User: The target is vitelline membrane outer layer 1 homolog, from Unidentata: MDLSTSAVVFLFLTYHLCEAEHRSYNSVLMVSNGGQWGEWGEIEFCPKGHAYGFSLKVKEMQGLTDDDTSLNGIRLHCSTGAVRGRHYHIVFFSFSRLGKWTKIKECPKGYLVSFVLNVEAPQGPSDDTAANNIRFNCGDGTGLEAMSTDFGTYGRWSKRCKAGAICGIQTKVEAYYEHLHDNTALNDVRFFCCD

The starting minibinder is: NPFPSSQGFASGRFSRDGNRLTVSYRNRGGPWRSFTYTLDDDDDDDDDYEFDLFYADKIIEYMSSDDSDLLDDLDDDDEELRNLLQKLEEQ

Here is the predicted structure of the unmutated complex.
């Protein structure tokens, strides 16, 4: 009976066959150091507005330093203006149920317009690559980083949005069969820019 | 060419419109699912963005996992979330 305070949660479950709205975009941001394995998934767009910030899902090894972290998700925080309040959108990819989301890193003004990817190639028979971290630039030149990393290598920055700012994300992931592992690896990422 | 069928992979979006938080997600290759969470605004004048994110994250973790022990990990202060998740099990 007694929920916390007088707040009453109403759950209205509806089954929707609708897919997220697709948006027109004017440019695609890419980097050259992403891995070649895996498959590109669907594009997830901010339904409206542009990404003004991001957060990452990070798993840390028990009893180890930050040097043993895994990038397990990417989230874009979308806005049509300065005030988020009761009207906002967030798009995300999660590659594992393990890990915790970082606090949002947001542009002081404006929106995200370019990115750079940190990739580490494992020393092993397959030479697989994995993305370890990501940084963004805002339209005003501010650089954003949600977590530090002491491993992997950042490649070259993507181009800036031809117009507008980042409004969409697509990931390239490699997954195992269910009976082996509940793991996926992020190998590459693209961002999409809207007017 | 092995294809992904991955537990734990999910993508989608959260949206807030007034007192309604909508979570729309899918596992890779799966159908879209959408859930709406409605706040009662009797006690609050302001919204807590991080609280909305926490709720949406738990809904997605719960609905995209076979692990039924997720309810056991909730704090007692999360009774509203516990009740929501139990209602989702009854679908």
């Amino acid at each position: 009976m007694d929920l916390s305070t007088s707040a009453v949660v109403f759950l209205f479950l509806t089954y929707h066959l609708c897919e997220a709205e697709h948006r027109s975009y004017n440019s695609v941001l890419m980097v050259s150091n992403g891995g070649q394995w895996g498959e590109w998934g669907e594009i997830e767009f901010c339904p409206k507005g542009h990404a003004y910030g991001f957060s990452l899902k990070v798993k840390e090894m028990q009893g180890l330093t930050d040097d043993d972290t895994s990038l397990n998700g990417i989230r874009l925080h979308c806005s049509t203006g300065a005030v988020r309040g009761r009207h906002y959108h967030i798009v995300f990819f999660s590659f594992s149920r393990l890990g915790k989301w970082t606090k949002i890193k947001e542009c002081p003004k404006g929106y995200l317009v370019s990115f750079v990817l940190n990739v580490e190639a494992p020393q092993g028979p397959s030479d697989d690559t994995a993305a370890n971290n990501i940084r963004f630039n805002c339209g005003d030149g501010t650089g954003l980083e949600a977590m530090s990393t002491d491993f992997g290598t950042y490649g070259r920055w993507s181009k800036r949005c031809k117009a507008g700012a980042i409004c969409g994300i697509q990931t390239k992931v490699e997954a195992y069969y269910e009976h082996l592992h509940d793991n996926t690896a992020l190998n590459d990422v693209r961002f999409f820019c809207c007017d | 060419n092995p294809f992904p069928s991955s537990q734990g992979f999910a993508s989608g979006r959260f949206s807030r419109d007034g007192n309604r938080l909508t979570v729309s997600y899918r596992n890779r290759g799966g159908p879209w699912r959408s859930f709406t969470y409605t706040l009662d605004d009797d006690d609050d004048d302001d919204d807590d963005y991080e609280f909305d994110l926490f709720y949406a994250d738990k809904i997605i973790e719960y609905m995209s996992s076979d692990d039924s022990d997720l309810l056991d990990d909730l704090d007692d202060d999360d009774e509203e979330l516990r009740n929501l998740l139990q209602k989702l099990e009854e679908q």

Where do they meet?

Expert: The binder's first strand pairs with target residues 88 to 94, while its first helix covers target Tyr88, Ile90 and Phe92. All structures and effects on binding here are computed predictions, not measurements.

User: What does Phe3Met/Glu79Gln do to the binder?

Expert: Neither Phe3, in the opening loop, nor Glu79, in the second helix, has a lasting target contact. The calculation is indifferent, so the starting design remains the incumbent. Neither replacement engages the target either.

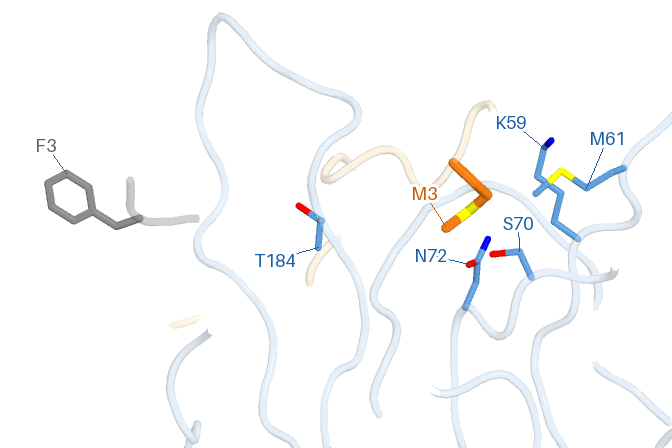
Phe3Met near target Met61 and Thr184, with the old binder laid onto the new pose, the old side chain gray, the new orange and target residues blue. Dashes in these pictures mark polar contacts in a single prediction; the text goes by what most predictions agree on, which may be fewer bonds.

User: And Arg13Gly/Phe14Tyr/Leu53Lys?

Expert: On the strand, Arg13 rests against target Pro47 and Val91, and Phe14 against target Ile90 and Phe92. Helical Leu53 meets target His77 and Ile90. This candidate is expected to hurt. The pose shifts, and although Tyr14 hydrogen-bonds to target Arg75, Lys53 brings a positive charge near that same arginine. Repulsion and lost packing may both contribute.

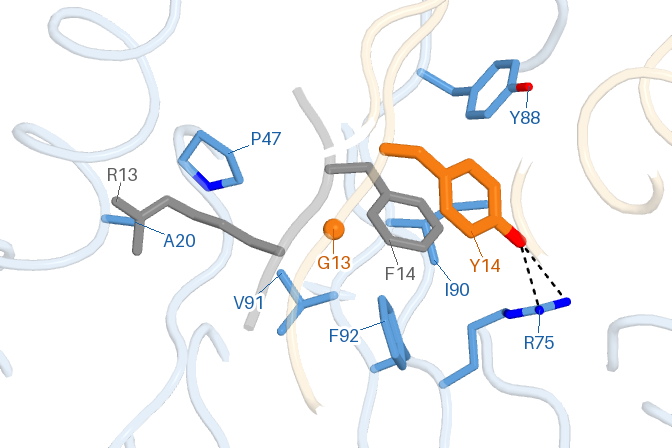
Phe14Tyr and Arg13Gly with target Arg75, Ile90 and Val91.

User: What about Arg16Lys/Asp17Tyr/Tyr25His?

Expert: Arg16 lies against target Arg86 and Tyr88, Asp17 hydrogen-bonds to target His87, and second-strand Tyr25 grazes target Phe92. Predicted binding is about the same, and the incumbent stays. Lys16 keeps the backbone pairing and Tyr17 bonds to target His89, perhaps trading one histidine contact for another.

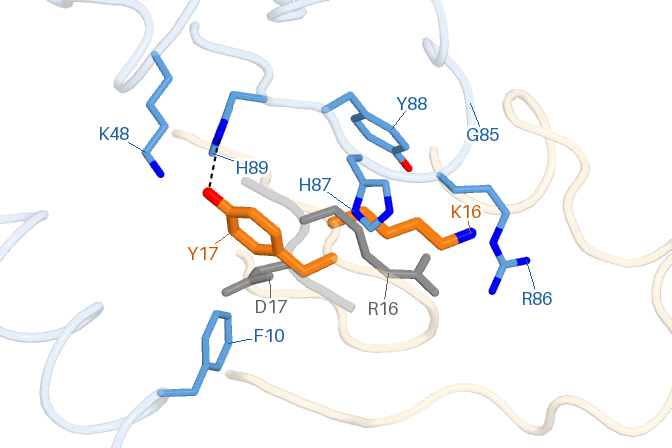
Arg16Lys and Asp17Tyr with target His87, Tyr88 and His89.

User: How does Ala10Val/Leu84Ile fare?

Expert: Ala10 pairs its backbone with target Ser94; Leu84, in the second helix, has no steady partner. The calculation favors this candidate, which becomes the incumbent. Val10 keeps the pairing and adds packing against target Phe92, and in the shifted pose binder Ile60 reaches target Arg75 and Ile90. Valine suits strands and offers more nonpolar surface, a plausible explanation, though it is not tested alone.

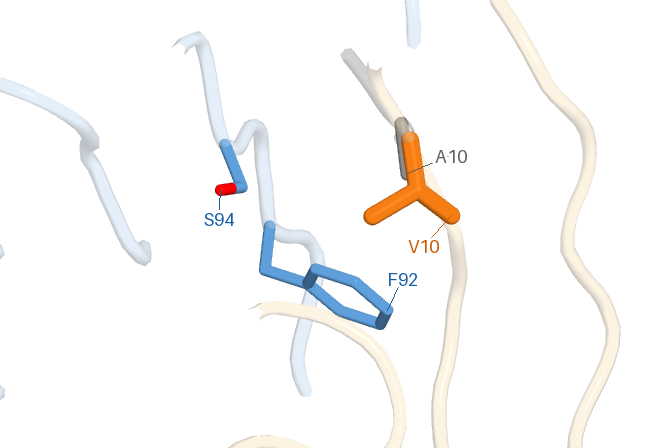
Ala10Val with target Phe92 and Ser94.

User: What happens with Phe14Leu/Lys87Ala?

Expert: Phe14 now leans on target Tyr88 and pairs with target Ile90, while second-helix Lys87 is off the interface. The pair is strongly disfavored, and no reliable bound arrangement emerges. Leucine may be a poor substitute for the broad aromatic ring.

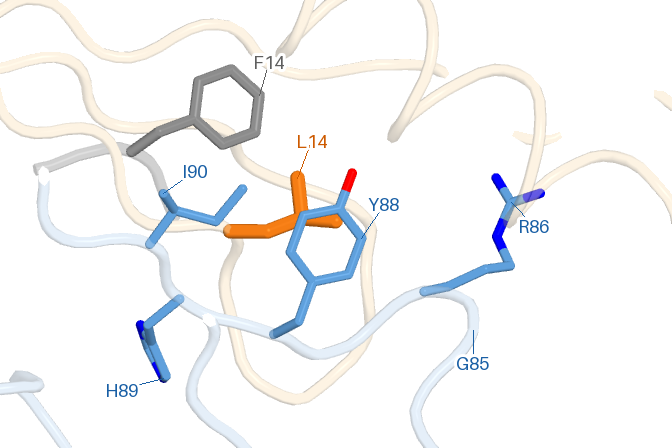
Phe14Leu laid onto the earlier pose, with target Tyr88 and Ile90.

User: And Arg16Tyr/Asn19Arg/Arg28Ile?

Expert: Arg16 contacts target Arg86 and Tyr88. In the binder's loops, Asn19 hydrogen-bonds to target Arg86 and Arg28 to the backbone of target Glu39. These mutations are expected to hurt. Tyr16 still pairs with target Tyr88, but the pose moves and both loop bonds disappear, which may outweigh any relief from separating two arginines.

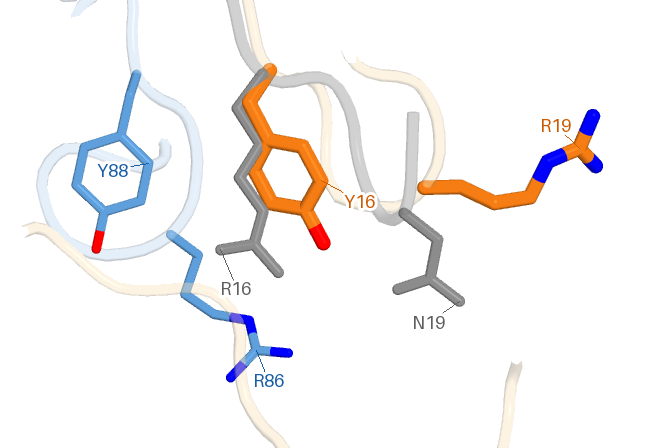
Arg16Tyr and Asn19Arg with target Arg86 and Tyr88.

User: What about Phe9His/Arg13Glu/Arg16Gly?

Expert: Phe9, just before the strand, sits against target Phe95. Arg13 brushes target Glu44 and its surroundings, and Arg16 lies on target Arg86 and Tyr88. The calculation heavily disfavors this candidate and cannot place it confidently. Lost packing, an acid near target Glu44 and a flexible glycine could each be responsible.

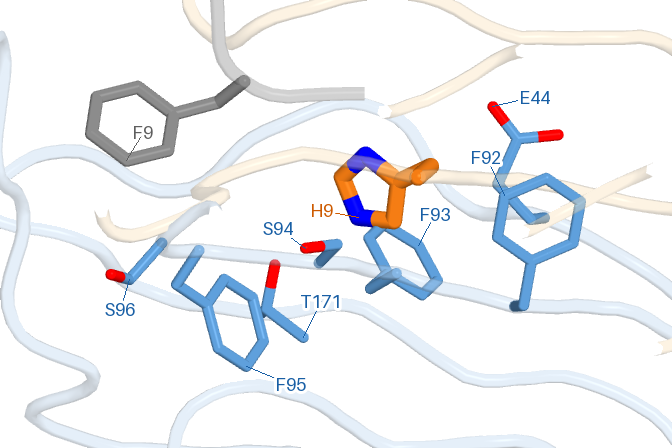
Phe9His laid onto the earlier pose, with target Phe93 and Phe95.

User: How about Phe3Tyr/Gln7Ser/Gly12Arg?

Expert: In the incumbent, Phe3 touches target Glu174 and Ala175, Gln7 has no stable contact, and Gly12 pairs with target Phe92. This set is expected to hurt badly, leaving no dependable pose. Arginine may not fit at the mid-strand glycine, although the loop mutations cannot be excluded.

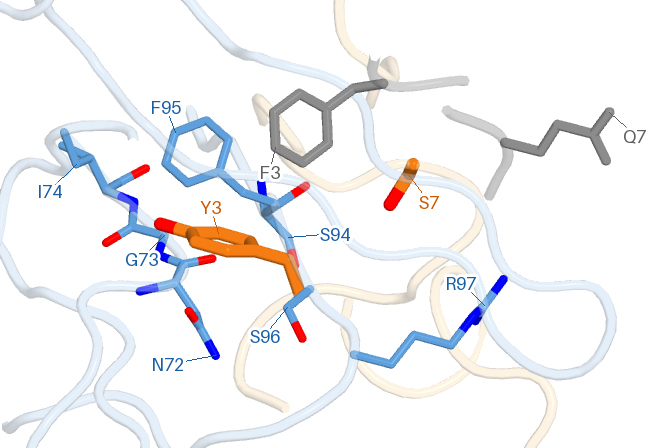
Phe3Tyr and Gln7Ser laid onto the earlier pose, with target Phe95 and Arg97.

User: What does Phe14Leu/Arg33Tyr do?

Expert: Phe14 engages target Tyr88 and Ile90; third-strand Arg33 has no regular target partner. The candidate is strongly disfavored, with no trustworthy complex. Two such results sharing Phe14Leu suggest that the ring matters.

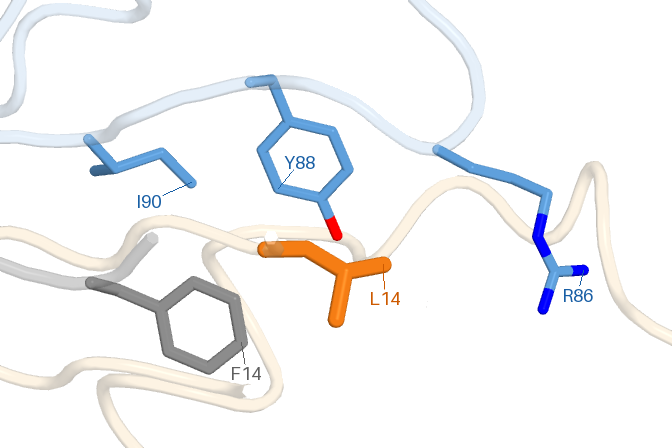
Phe14Leu laid onto the earlier pose, with target Arg86, Tyr88 and Ile90.

User: And Arg13Ser/Arg28Tyr/Ser64Gly?

Expert: Arg13 skims the target, Arg28 bonds to target Glu39, and Ser64, in the first helix, hydrogen-bonds with target Lys57, Ser94 and Trp101. The calculation disfavors the combination. Ser13 and Tyr28 make only glancing contacts, Gly64 holds none, and binder Leu53 and Ile60 lose some packing. Glycine may loosen this end of the helix.

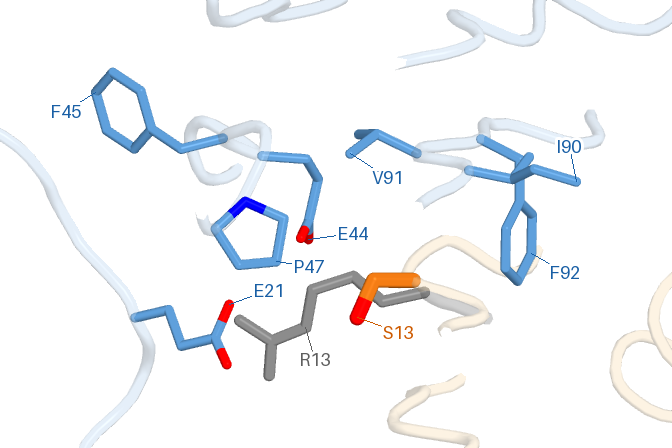
Arg13Ser with target Glu44, Pro47 and Val91.

User: What about Gly12Ile/Ala56Leu?

Expert: Gly12 pairs with target Phe92, and helical Ala56 lightly touches target Arg75, Tyr88 and Ile90. These mutations are expected to hurt greatly. The binder shifts, losing backbone bonds at positions 10 and 12. Ile12 only grazes target His89 and Ile90, and Leu56 target His77, suggesting too little room for one or both larger side chains.

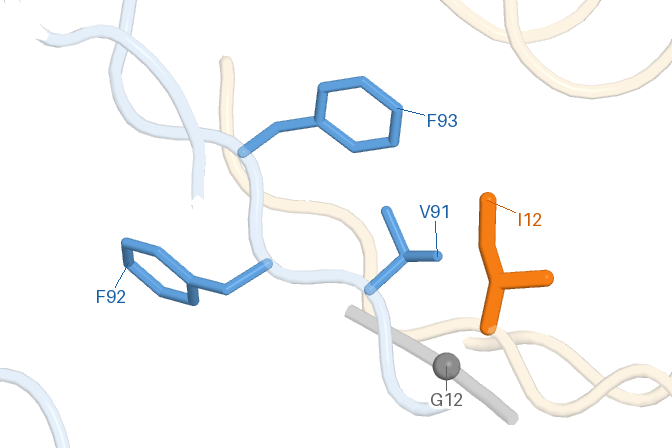
Gly12Ile with target Val91, Phe92 and Phe93.

User: How does Asn1Lys/Val10Met/Asp17Ile compare?

Expert: Terminal Asn1 has no steady contact, Val10 meets target Phe92 and Ser94, and Asp17 bonds to target His87. The prediction is essentially level, so the incumbent stays. Met10 preserves valine's contacts, suggesting that either nonpolar side chain serves. Ile17 loses the histidine bond, perhaps offset by binder Ser11 bonding to target Glu44 in the shifted pose.

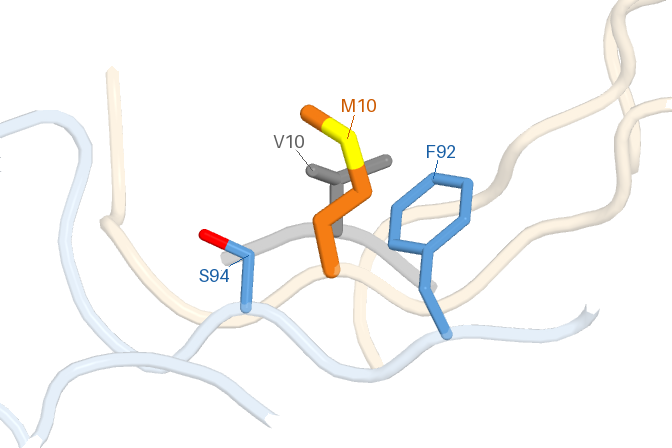
Val10Met with target Phe92 and Ser94.

User: And Gln7Leu/Arg16Lys?

Expert: Gln7 lacks a lasting partner, while Arg16 rests on target Arg86 and Tyr88. The calculation strongly disfavors the pair and finds no convincing pose. Lys16 is tolerated in an earlier combination, which casts suspicion on Leu7, but the contacts do not explain the result.

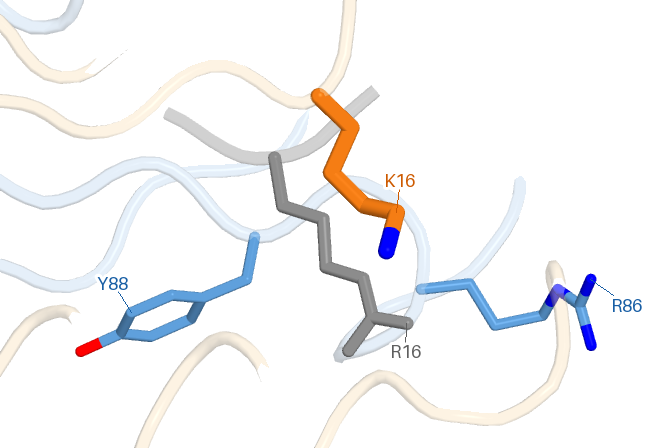
Arg16Lys with target Arg86 and Tyr88.

User: What happens with Gln7Asp/Arg33Tyr/Lys87Ala?

Expert: None of the three old residues holds a target contact. This candidate is expected to help and becomes the incumbent. Asp7 settles against target Asp182, binder Pro4 and Ser5 engage target Arg97, and binder Phe14 regains packing with target Ile90. Tyr33 and Ala87 stay off the interface. Two aspartates should not attract, so the benefit may come from repositioning the loop, though no mutation is isolated. Tolerance of Tyr33 and Ala87 also further implicates Phe14Leu in the earlier losses.

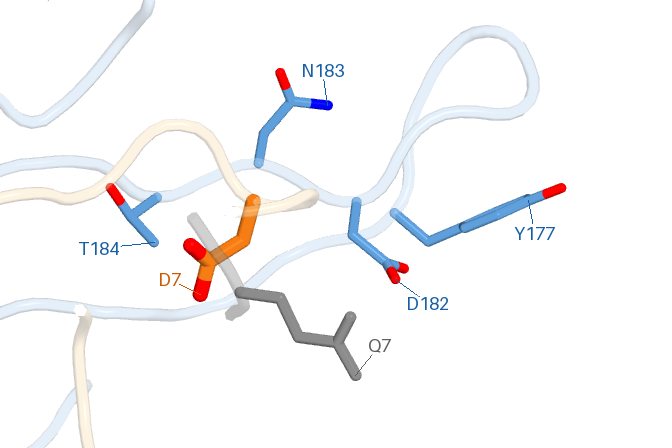
Gln7Asp with target Tyr177 and Asp182.

User: How about Ser6Phe/Ser11Arg/Ser15Asp?

Expert: Loop residue Ser6 brushes target Arg97 and Asp182. Along the strand, Ser11 touches target Phe93 and Ser15 hydrogen-bonds to target His89. The set is heavily disfavored, with no reliable placement. Added bulk or charge may disrupt strand pairing, but the cause is unresolved.

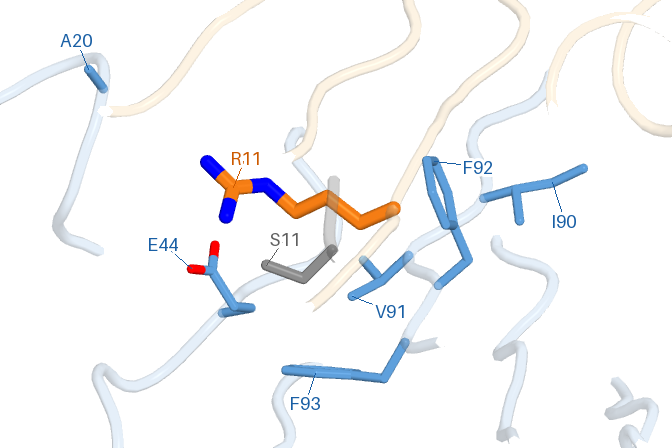
Ser11Arg laid onto the earlier pose, with target Glu44 and Phe93.

User: What does Ser15Tyr/Asp17Arg do?

Expert: Ser15 and Asp17 hydrogen-bond to target His89 and His87, respectively. Replacing them this way is expected to hurt considerably. Tyr15 still touches its histidine, but both bonds vanish, as does the pairing of binder Gly18 with target Arg86. Since other replacements of Asp17 are tolerated, likely causes are bulk at 15 or positive charge at 17.

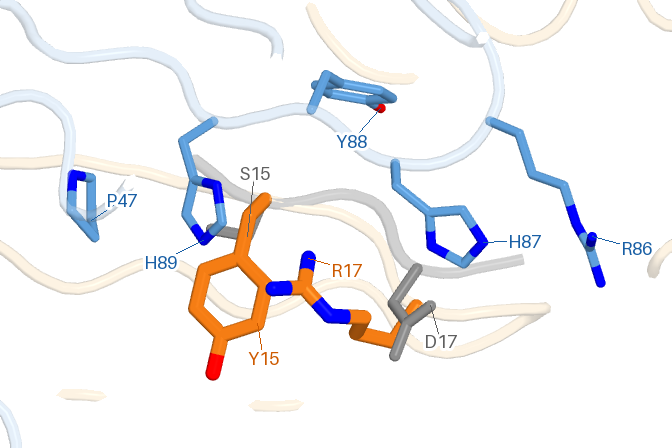
Ser15Tyr and Asp17Arg with target Arg86, His87 and His89.

User: And Arg13Ser/Phe54Arg?

Expert: Arg13 now forms a salt bridge with target Glu44 and touches target Pro47; helical Phe54 has no steady contact. The calculation has no clear preference, so the incumbent stays. Ser13 only skims the target, suggesting that the bridge is dispensable and that the earlier Arg13Ser candidate suffers from its other mutations.

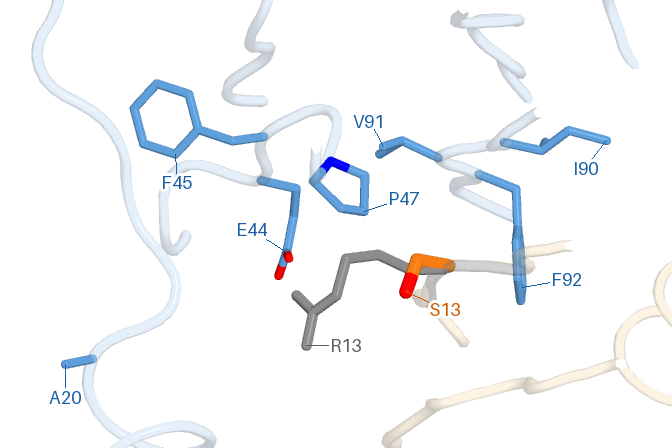
Arg13Ser with target Glu44, Pro47 and Val91.

User: Which design comes out best, and what does this target want?

Expert: The best carries Gln7Asp/Ala10Val/Arg33Tyr/Leu84Ile/Lys87Ala: NPFPSSDGFVSGRFSRDGNRLTVSYRNRGGPWYSFTYTLDDDDDDDDDYEFDLFYADKIIEYMSSDDSDLLDDLDDDDEELRNILQALEEQ

It is strongly favored over the start, with a confidently predicted interface.

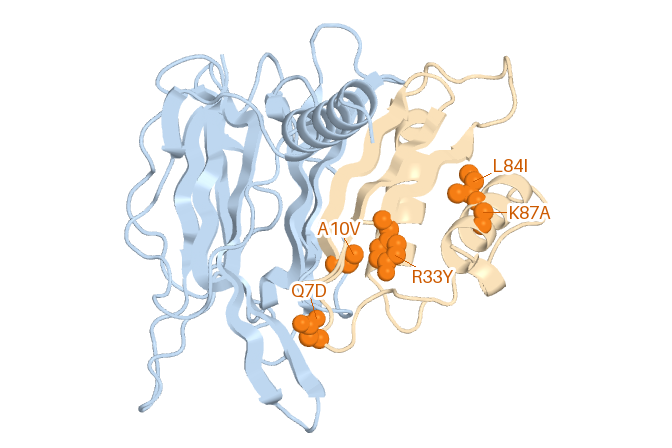
The final complex, with the target pale blue, the binder pale orange and side chains changed from the start as orange spheres.

The predictions favor a binder strand whose positions 10, 12, 14 and 16 pair with target Ser94, Phe92, Ile90 and Tyr88. They prefer valine or methionine at 10, glycine at 12, phenylalanine at 14 and small serines at 11 and 15, with arginine the safest choice at 16. Positions 13 and 17 appear more forgiving.

Beside the strand, the favored binder places nonpolar Leu53 and Ile60 over target Tyr88, Ile90 and Phe92, Asp57 against target Arg75, and Ser64 by target Trp101. Its opening loop carries Asp7, reaches target Arg97 and sets Phe9 against target Phe93 and Phe95.

The predictions argue against bulk at binder positions 12 and 15, leucine at 14, and positive charge near target Arg75. Because every candidate combines mutations, these individual preferences remain inferences.